The starting design is a 75-residue helical minibinder set against general odorant-binding protein 66-like isoform X1 of the Culex pipiens complex. All structures and binding effects described here are computed, not measured.

Target sequence: MLTTVALGFLVLSLHQANSQECIDRKKYEAQVNACCDFPQFFTSPSTYQRQACQEELKNMALDRNNQVVCAVKCQMEKQGILEKDRVDVKKSNELTKHLDEETRDVMARLIEMCVRITNEQRSHLTKTQYKCSFFAYGFLLCLTEKMRANCPDKYWKSGGICDQWDKLGYCDDGN

Starting design: DDDDDDDDKKIKSMLKYIRRLIRRLEKQGNDDGVDFARDFAKSIIKSADSSDKEDIIFWLRMLINLIEFFLALSD

Computed backbone of the complex, before any changes:
């Protein structure tokens, strides 16, 4: 009788511990995104390149959705990262030279990976209702997500929600 | 397959969340967003037959980000 109660209590304790595994990522999205404090991937555009994109986008009379997508596209094209939704890997790697060698090596791997990944879904990334192709934004998002998932230790900010990274997810909110 | 139990749980929860996001797009009347999200999700699931589950989780995370982008900017 005591042995049966002890076993039941132990099993309940193990199940309760496991029920703490999901922390709702959406509630902490800003903090979660700050856990990997990585530097800007590519060298900043020149003032000329930035102004050229500002003028180009101004002439398109874009709503907010199209402003973000088209701005990323324009900027990557002006820097030579993209041409007609194709990544120039050599030029992209040249634009990471402001980074230290370890981070450049990470970026080289992420660029190759994200070219493969975005090409697998090219038809969806380029077939949109936006005024500009979504490919450039999708490529930037891939680099961002993969960097966060493979964050170098020197960019990782310990503490708070970041210490519970493996518990973050899309929890059942009862909807 | 035994290594993938946590991955399977993540995939299920992400698909459930995606379905809720698509319902929100429907309530906004964003039919193009709904069609995009459904077509993209189908493509991801179709590629799962021979893909690493970690790649599927990444694609689903990317899709979630894209739908939330549409929802936020459609408001």
């Amino acid at each position: 009788m005591l042995t049966t109660v002890a076993l039941g209590f132990l099993v309940l304790s193990l199940h309760q511990a496991n029920s703490q595994e999901c922390i709702d990522r959406k509630k902490y999205e800003a903090q979660v995104n700050a856990c990997c404090d990585f530097p800007q991937f590519f060298t900043s555009p020149s003032t000329y390149q930035r102004q050229a994109c500002q003028e180009e986008l101004k002439n398109m009379a874009l709503d907010r959705n199209n402003q973000v997508v088209c701005a990323v596209k324009c900027q990557m094209e002006k820097q030579g990262i993209l041409e007609k939704d194709r990544v120039d890997v050599k030029k992209s790697n040249e634009l990471t030279k402001h980074l230290d060698e370890e981070t450049r090596d990470v970026m080289a791997r992420l660029i190759e990976m994200c070219v493969r990944i975005t090409n697998e879904q090219r038809s969806h990334l380029t077939k949109t209702q936006y005024k500009c192709s979504f490919f450039a934004y999708g490529f930037l998002l891939c680099l961002t997500e993969k960097m966060r998932a493979n964050c170098p230790d020197k960019y990782w900010k310990s503490g708070g929600i970041c210490d519970q990274w493996d518990k973050l997810g899309y929890c059942d909110d009862g909807n | 397959d035994d290594d993938d139990d946590d991955d399977d749980k993540k995939i299920k929860s992400m698909l459930k969340y995606i379905r809720r996001l698509i319902r929100r797009l429907e309530k906004q009347g964003n039919d193009d967003g709904v069609d995009f999200a459904r077509d993209f999700a189908k493509s991801i699931i179709k590629s799962a037959d021979s893909s690493d589950k970690e790649d599927i989780i990444f694609w689903l995370r990317m899709l979630i980000n894209l739908i939330e982008f549409f929802l936020a900017l459609s408001d």

The binder's helix 3 supplies most of the interface. Its Phe58 and Trp59 rest near the target's Ile117, while its Met62, Leu66 and Phe69 cover a hydrophobic stretch that includes the target's Phe134, Tyr137, Gly138 and Leu141. Helix 2 lies against the target's Gln121 and His124, and helix 1 meets the target loop bearing Tyr170 and Asp172. Each trial alters the parent sequence, meaning the best binder up to that point.

In trial 1, the F36M/D55I variant is predicted to keep about the binding strength of the parent sequence. On helix 2, Phe36 lies against the target's His124, and methionine finds no lasting partner. On helix 3, Asp55 only grazes the target's Arg116 and Lys146, and isoleucine likewise just brushes Ile117 and Glu120. Both positions seem peripheral in this pose, and the changes are dropped.

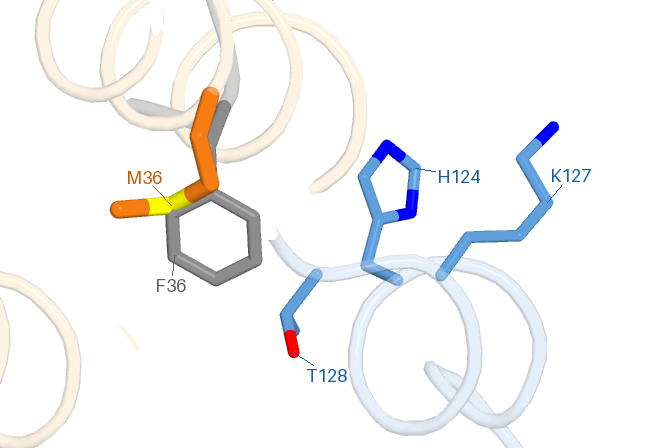
F36M near the target's His124, Lys127 and Thr128, with the old side chain gray, the new one orange and target residues blue. Each close-up shows one of several predicted models, with close polar atoms joined by dashes; only those that persist from model to model count as bonds in the text.

According to the structural model, S43A/N65A in trial 2 leaves binding essentially unaffected. The binder gives up hydrogen bonds from Ser43 to the target's Gln121 and from its own Asn65 to the target's Glu145. Ala43 settles against the target's His124, while Ala65 has no steady contact. Exposed hydrogen bonds compete with water, which may explain their small worth here. Neither change is kept.

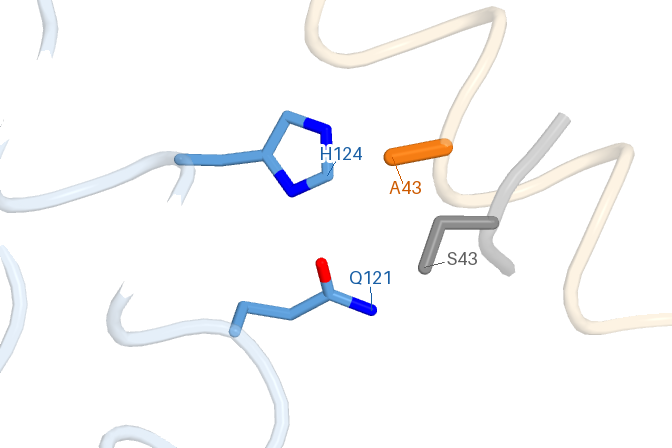
S43A beside the target's Gln121 and His124.

Introducing F70Y/A72E/L73D in trial 3 is expected to raise binding. All three sit at the end of helix 3. Tyr70 retains the phenylalanine's contact with the target's Tyr130 and adds a hydrogen bond to the backbone of Gln129. Glu72, replacing an unengaged alanine, hydrogen-bonds to the target's Asn65. So does Asp73, where leucine had leaned on the target's Arg64 and Asn65, although it comes near the like charge of the target's Asp63. This rim appears to suit polar partners, though no single change can be credited. The variant becomes the parent sequence.

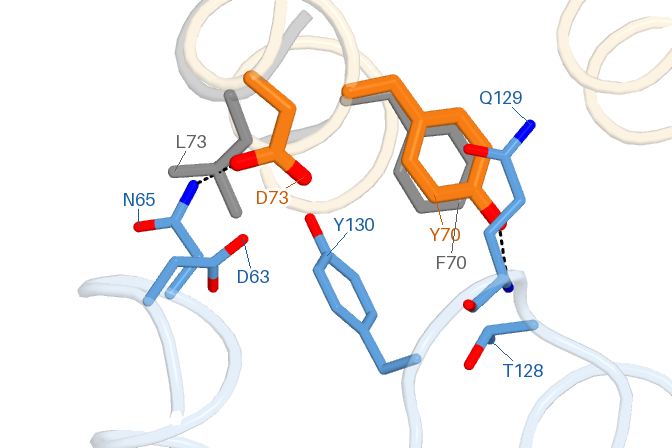
L73D and F70Y with the target's Asp63, Asn65, Thr128, Gln129 and Tyr130, the old binder superimposed on the new pose.

After I44T/R61Y/E72Q in trial 4, the binder shows roughly the same predicted affinity as the parent sequence. Arg61, on helix 3, forms a salt bridge with the target's Glu145 and a hydrogen bond to Tyr170, but sits near the positive Arg25. Tyrosine removes that repulsion, hydrogen-bonds to the target's Glu145 and contacts Leu141. Gln72 loses the bond to the target's Asn65, and position 44 stays marginal. Gains and losses may cancel, and the parent stands.

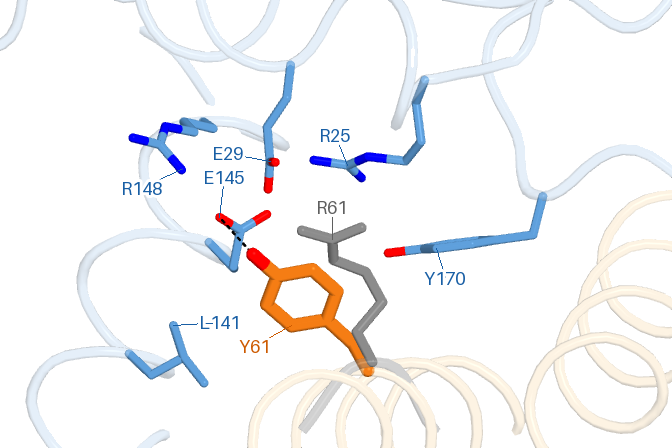
R61Y among the target's Arg25, Glu29, Leu141, Glu145, Arg148 and Tyr170.

In trial 5, the I44L/R61E/M62N variant loses much of the parent's predicted strength. The model cannot place it reliably, so there are no new contacts to read. The binder's Ile44 hardly reached the target, Arg61 paired with the target's Glu145, and Met62 lay over the target's Gly138. Putting polar asparagine on that hydrophobic surface is a plausible cost, but the three effects cannot be separated. The variant is discarded.

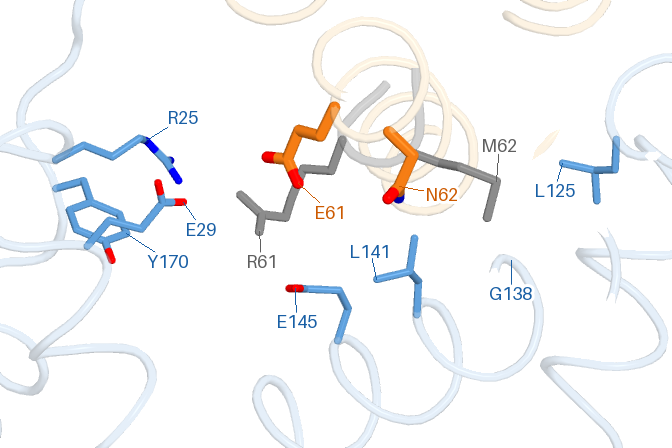
R61E and M62N with the target's Arg25, Glu29, Leu125, Gly138, Leu141, Glu145 and Tyr170.

The model predicts that D32L/F40T, in trial 6, sharply decreases binding, again without a trustworthy placement. Asp32 only skimmed the target's Gln129, whereas Phe40 pressed against the target's Gln121 and His124. Threonine is too short to replace a broad ring, so helix 2 may have lost an anchor. The parent sequence is retained.

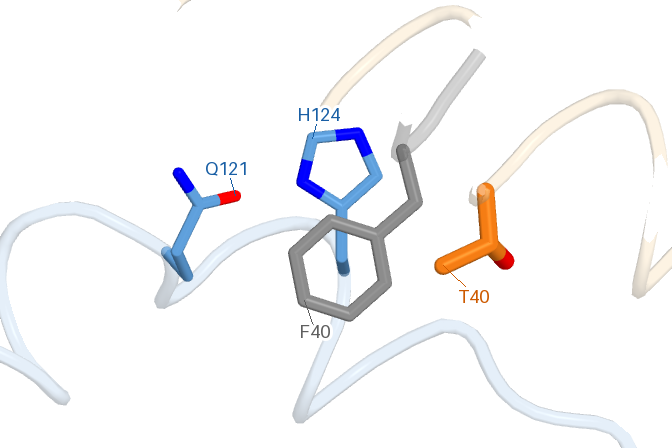
F40T next to the target's Gln121 and His124.

Introducing Y17M/R20A/D73Y in trial 7 should lower binding, by the model's estimate. On helix 1, Met17 preserves the tyrosine's contact with the target's Tyr170, but Ala20 forfeits a salt bridge to the target's Asp172. Tyr73 rests on the target's Arg64 and Asn65 without the aspartate's hydrogen bond. The lost polar pairings probably outweigh relief from the target's Asp63, and the changes are set aside.

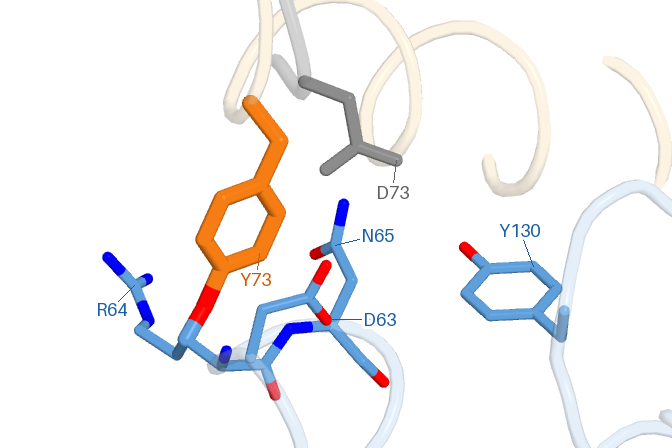
D73Y with the target's Asp63, Arg64, Asn65 and Tyr130.

After D39V/F58Y in trial 8, the binder shows a large loss in computed affinity. Val39, on helix 2, cannot make the aspartate's hydrogen bond to the target's His124. Tyr58 keeps the phenylalanine's contacts with the target's Ile117, Cys142 and Glu145, and even bonds to the backbone of Cys142. Other contacts shift, with the binder's Phe36 leaving the target's His124. A larger ring may crowd the site, but the contacts do not account for so steep a fall. The parent stays.

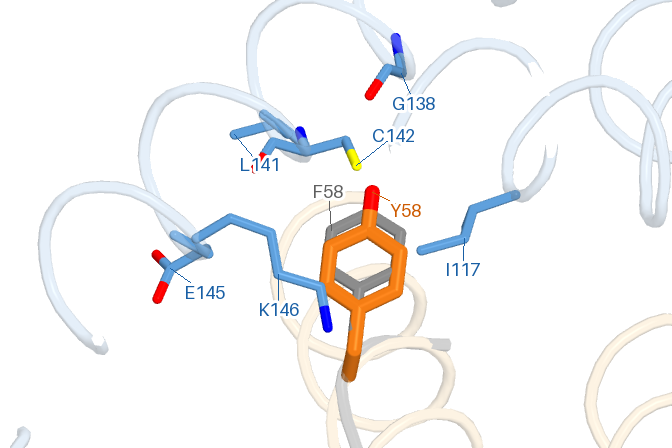
F58Y among the target's Ile117, Gly138, Leu141, Cys142, Glu145 and Lys146.

In trial 9, the K16E/F40L/L66D variant falls far below the parent sequence in predicted strength and has no dependable bound position. The binder loses the Lys16 salt bridge to the target's Asp172, the Phe40 ring, and the Leu66 contact with the target's Thr128 and Phe134. Burying aspartate against an aromatic ring is generally costly, though any of these changes could be responsible. None is carried forward.

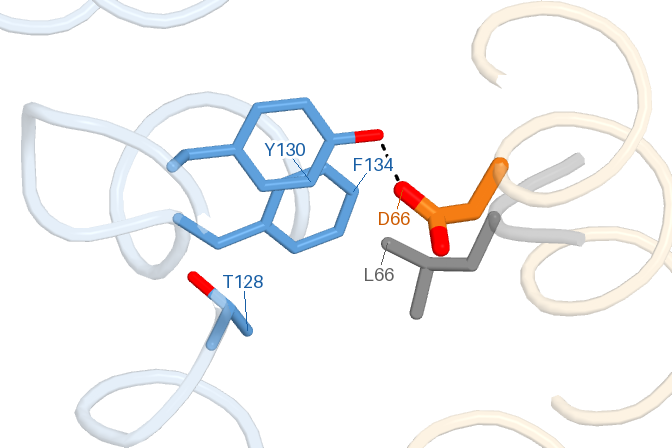
L66D beside the target's Thr128, Tyr130 and Phe134.

According to the model, S43D/F58T in trial 10 greatly increases binding. Asp43 trades the serine's hydrogen bond to the target's Gln121 for one to His124, against which it also rests. Thr58 gives up the ring's contacts with the target's Ile117 and Glu145, stays on Cys142, and hydrogen-bonds to Lys146. Together with the tyrosine result, this suggests that a small polar residue fits position 58 better than a bulky one, although Asp43 may share the credit. This is the new parent sequence.

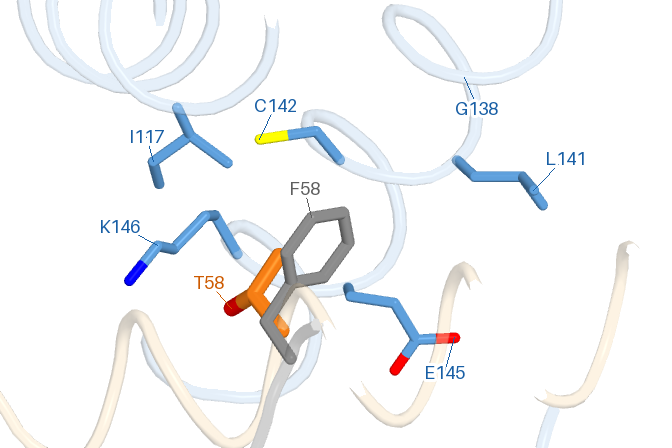
F58T among the target's Ile117, Gly138, Leu141, Cys142, Glu145 and Lys146.

Introducing R61E/F69M in trial 11 is predicted to raise binding. Met69 keeps the phenylalanine's contacts with the target's Asn65 and Tyr137, leaves Val68 and Val69, and lies against Tyr130 and Phe134. Its flexible chain may fit well among these rings. Glu61 escapes the target's Arg25 but loses the salt bridge and now faces the like charge of Glu145, so its contacts offer no clear reason for a gain. Both changes enter the parent sequence. Since R61E is acceptable here, suspicion for trial 5 shifts toward M62N, though the background differs.

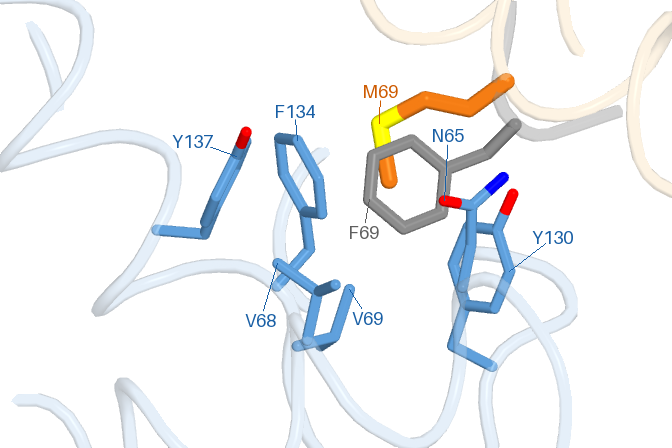
F69M with the target's Asn65, Val68, Val69, Tyr130, Phe134 and Tyr137.

After D39A/M62I in trial 12, modelled affinity is about level with the parent sequence. Asp39 by now only brushes the target's His124, as does alanine. Ile62 exchanges the methionine's contacts with the target's Leu125 and Gly138 for one with Cys142, suggesting that another hydrophobic side chain can serve here. The changes are not adopted.

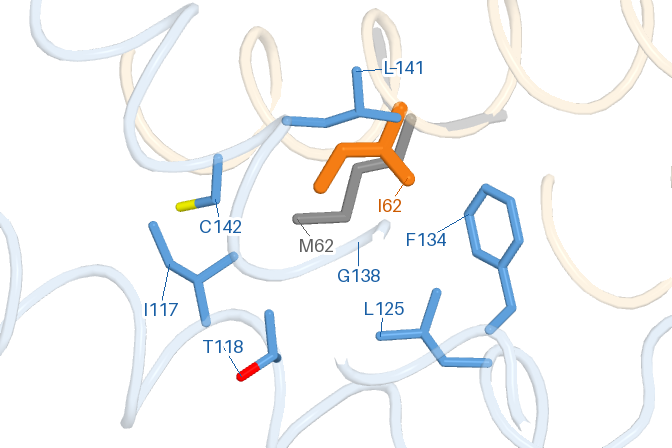
M62I with the target's Ile117, Thr118, Leu125, Phe134, Gly138, Leu141 and Cys142.

In trial 13, the D2E/D8R/M62I variant is expected to hold roughly the parent's strength. Positions 2 and 8, at the binder's acidic N-terminal end, have no stable contact before or after, which probably explains why even a charge reversal passes unnoticed. Ile62 again moves to the target's Cys142. The parent is unchanged.

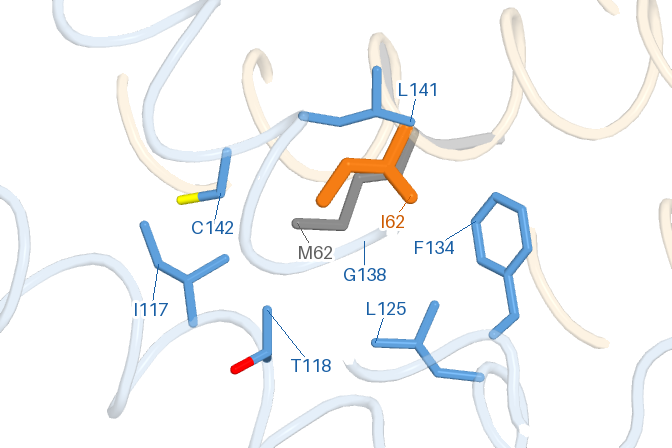
M62I near the target's Leu125, Gly138 and Cys142 and their neighbours.

The model finds that D8R/K10L, in trial 14, leaves binding much as it is. Arg8 remains unengaged. On helix 1, Leu10 reaches the target's Tyr170, which lysine did not, and the binder's Ser13 joins it there. At the other end, the binder's Glu72 loses a backbone hydrogen bond with the target's Arg64. The added contacts bring no evident net benefit, and the parent stays.

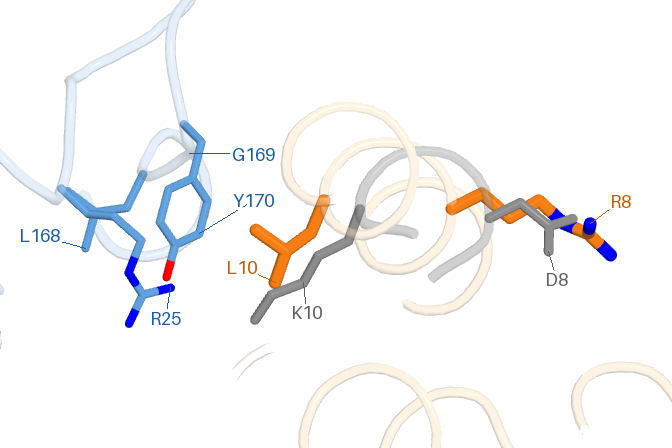
K10L and D8R with the target's Arg25, Leu168, Gly169 and Tyr170.

Introducing M62I/N65A in trial 15 leaves predicted binding about intact. Ile62 now only grazes the hydrophobic surface around the target's Gly138, and Ala65 loosens the contact that the binder's asparagine made with the target's Leu141. As in trial 2, the side chain at binder position 65 seems dispensable. Neither change is retained.

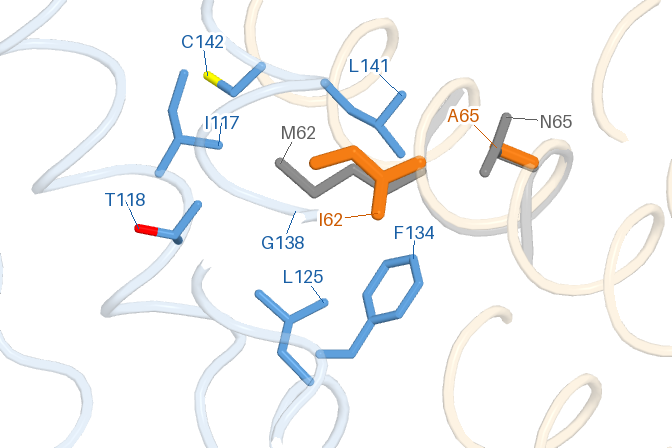
M62I and N65A with the target's Leu125, Phe134, Gly138, Leu141 and Cys142 and their neighbours.

After E54S/I56T/M62I in trial 16, computed affinity is on a par with the parent sequence. On helix 3, Ser54 loses the glutamate's salt bridge to the target's Lys146 and hydrogen bond to Asn150, but keeps the backbone bond to Lys146. Position 56 stays out of contact, and Ile62 meets the target's Cys142. The lost side-chain pairings apparently add little, and the parent stands.

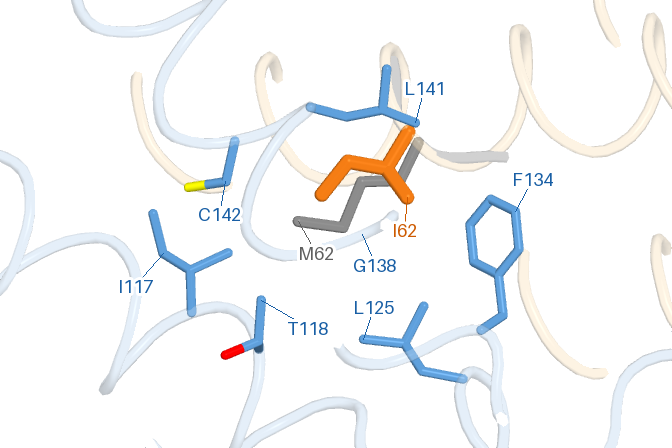
M62I beside the target's Ile117, Leu125, Gly138 and Cys142 and their neighbours.

The best design overall is that of trial 11, carrying S43D/F58T/R61E/F69M/F70Y/A72E/L73D. It is predicted to bind far better than the start, with a confidently modelled interface.

Final design: DDDDDDDDKKIKSMLKYIRRLIRRLEKQGNDDGVDFARDFAKDIIKSADSSDKEDIITWLEMLINLIEMYLEDSD

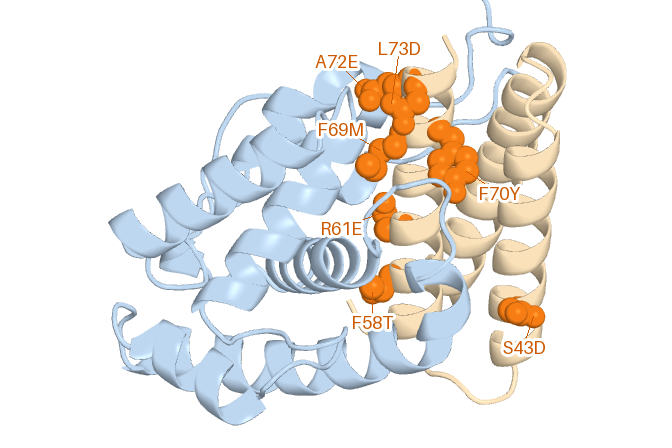
The final complex, with the target pale blue, the binder pale orange and side chains that differ from the start as orange spheres.

For this target, the predictions favor a hydrophobic centre on the binder's helix 3: methionine or isoleucine at 62, leucine at 66 and methionine at 69, facing the target's Leu125, Phe134, Tyr137 and Gly138. Binder Phe40 belongs against the target's Gln121 and His124, with Trp59, never varied, beside the target's Ile117.

Around that centre, the predictions favor hydrogen-bonding side chains: binder Asp43 toward the target's His124, a small Thr58 toward Lys146, Tyr70 toward Gln129, and Glu72 and Asp73 toward the target's Asn65. Binder Lys16 and Arg20 are worth keeping near the target's Asp172. Binder positions 61 and 65 and the N-terminal end appear tolerant. Because changes came in groups, these preferences remain inferences, as do the things to avoid: a smaller side chain at 40, a polar or charged one at 62 or 66, tyrosine at 58, and stripping polar partners from the rim.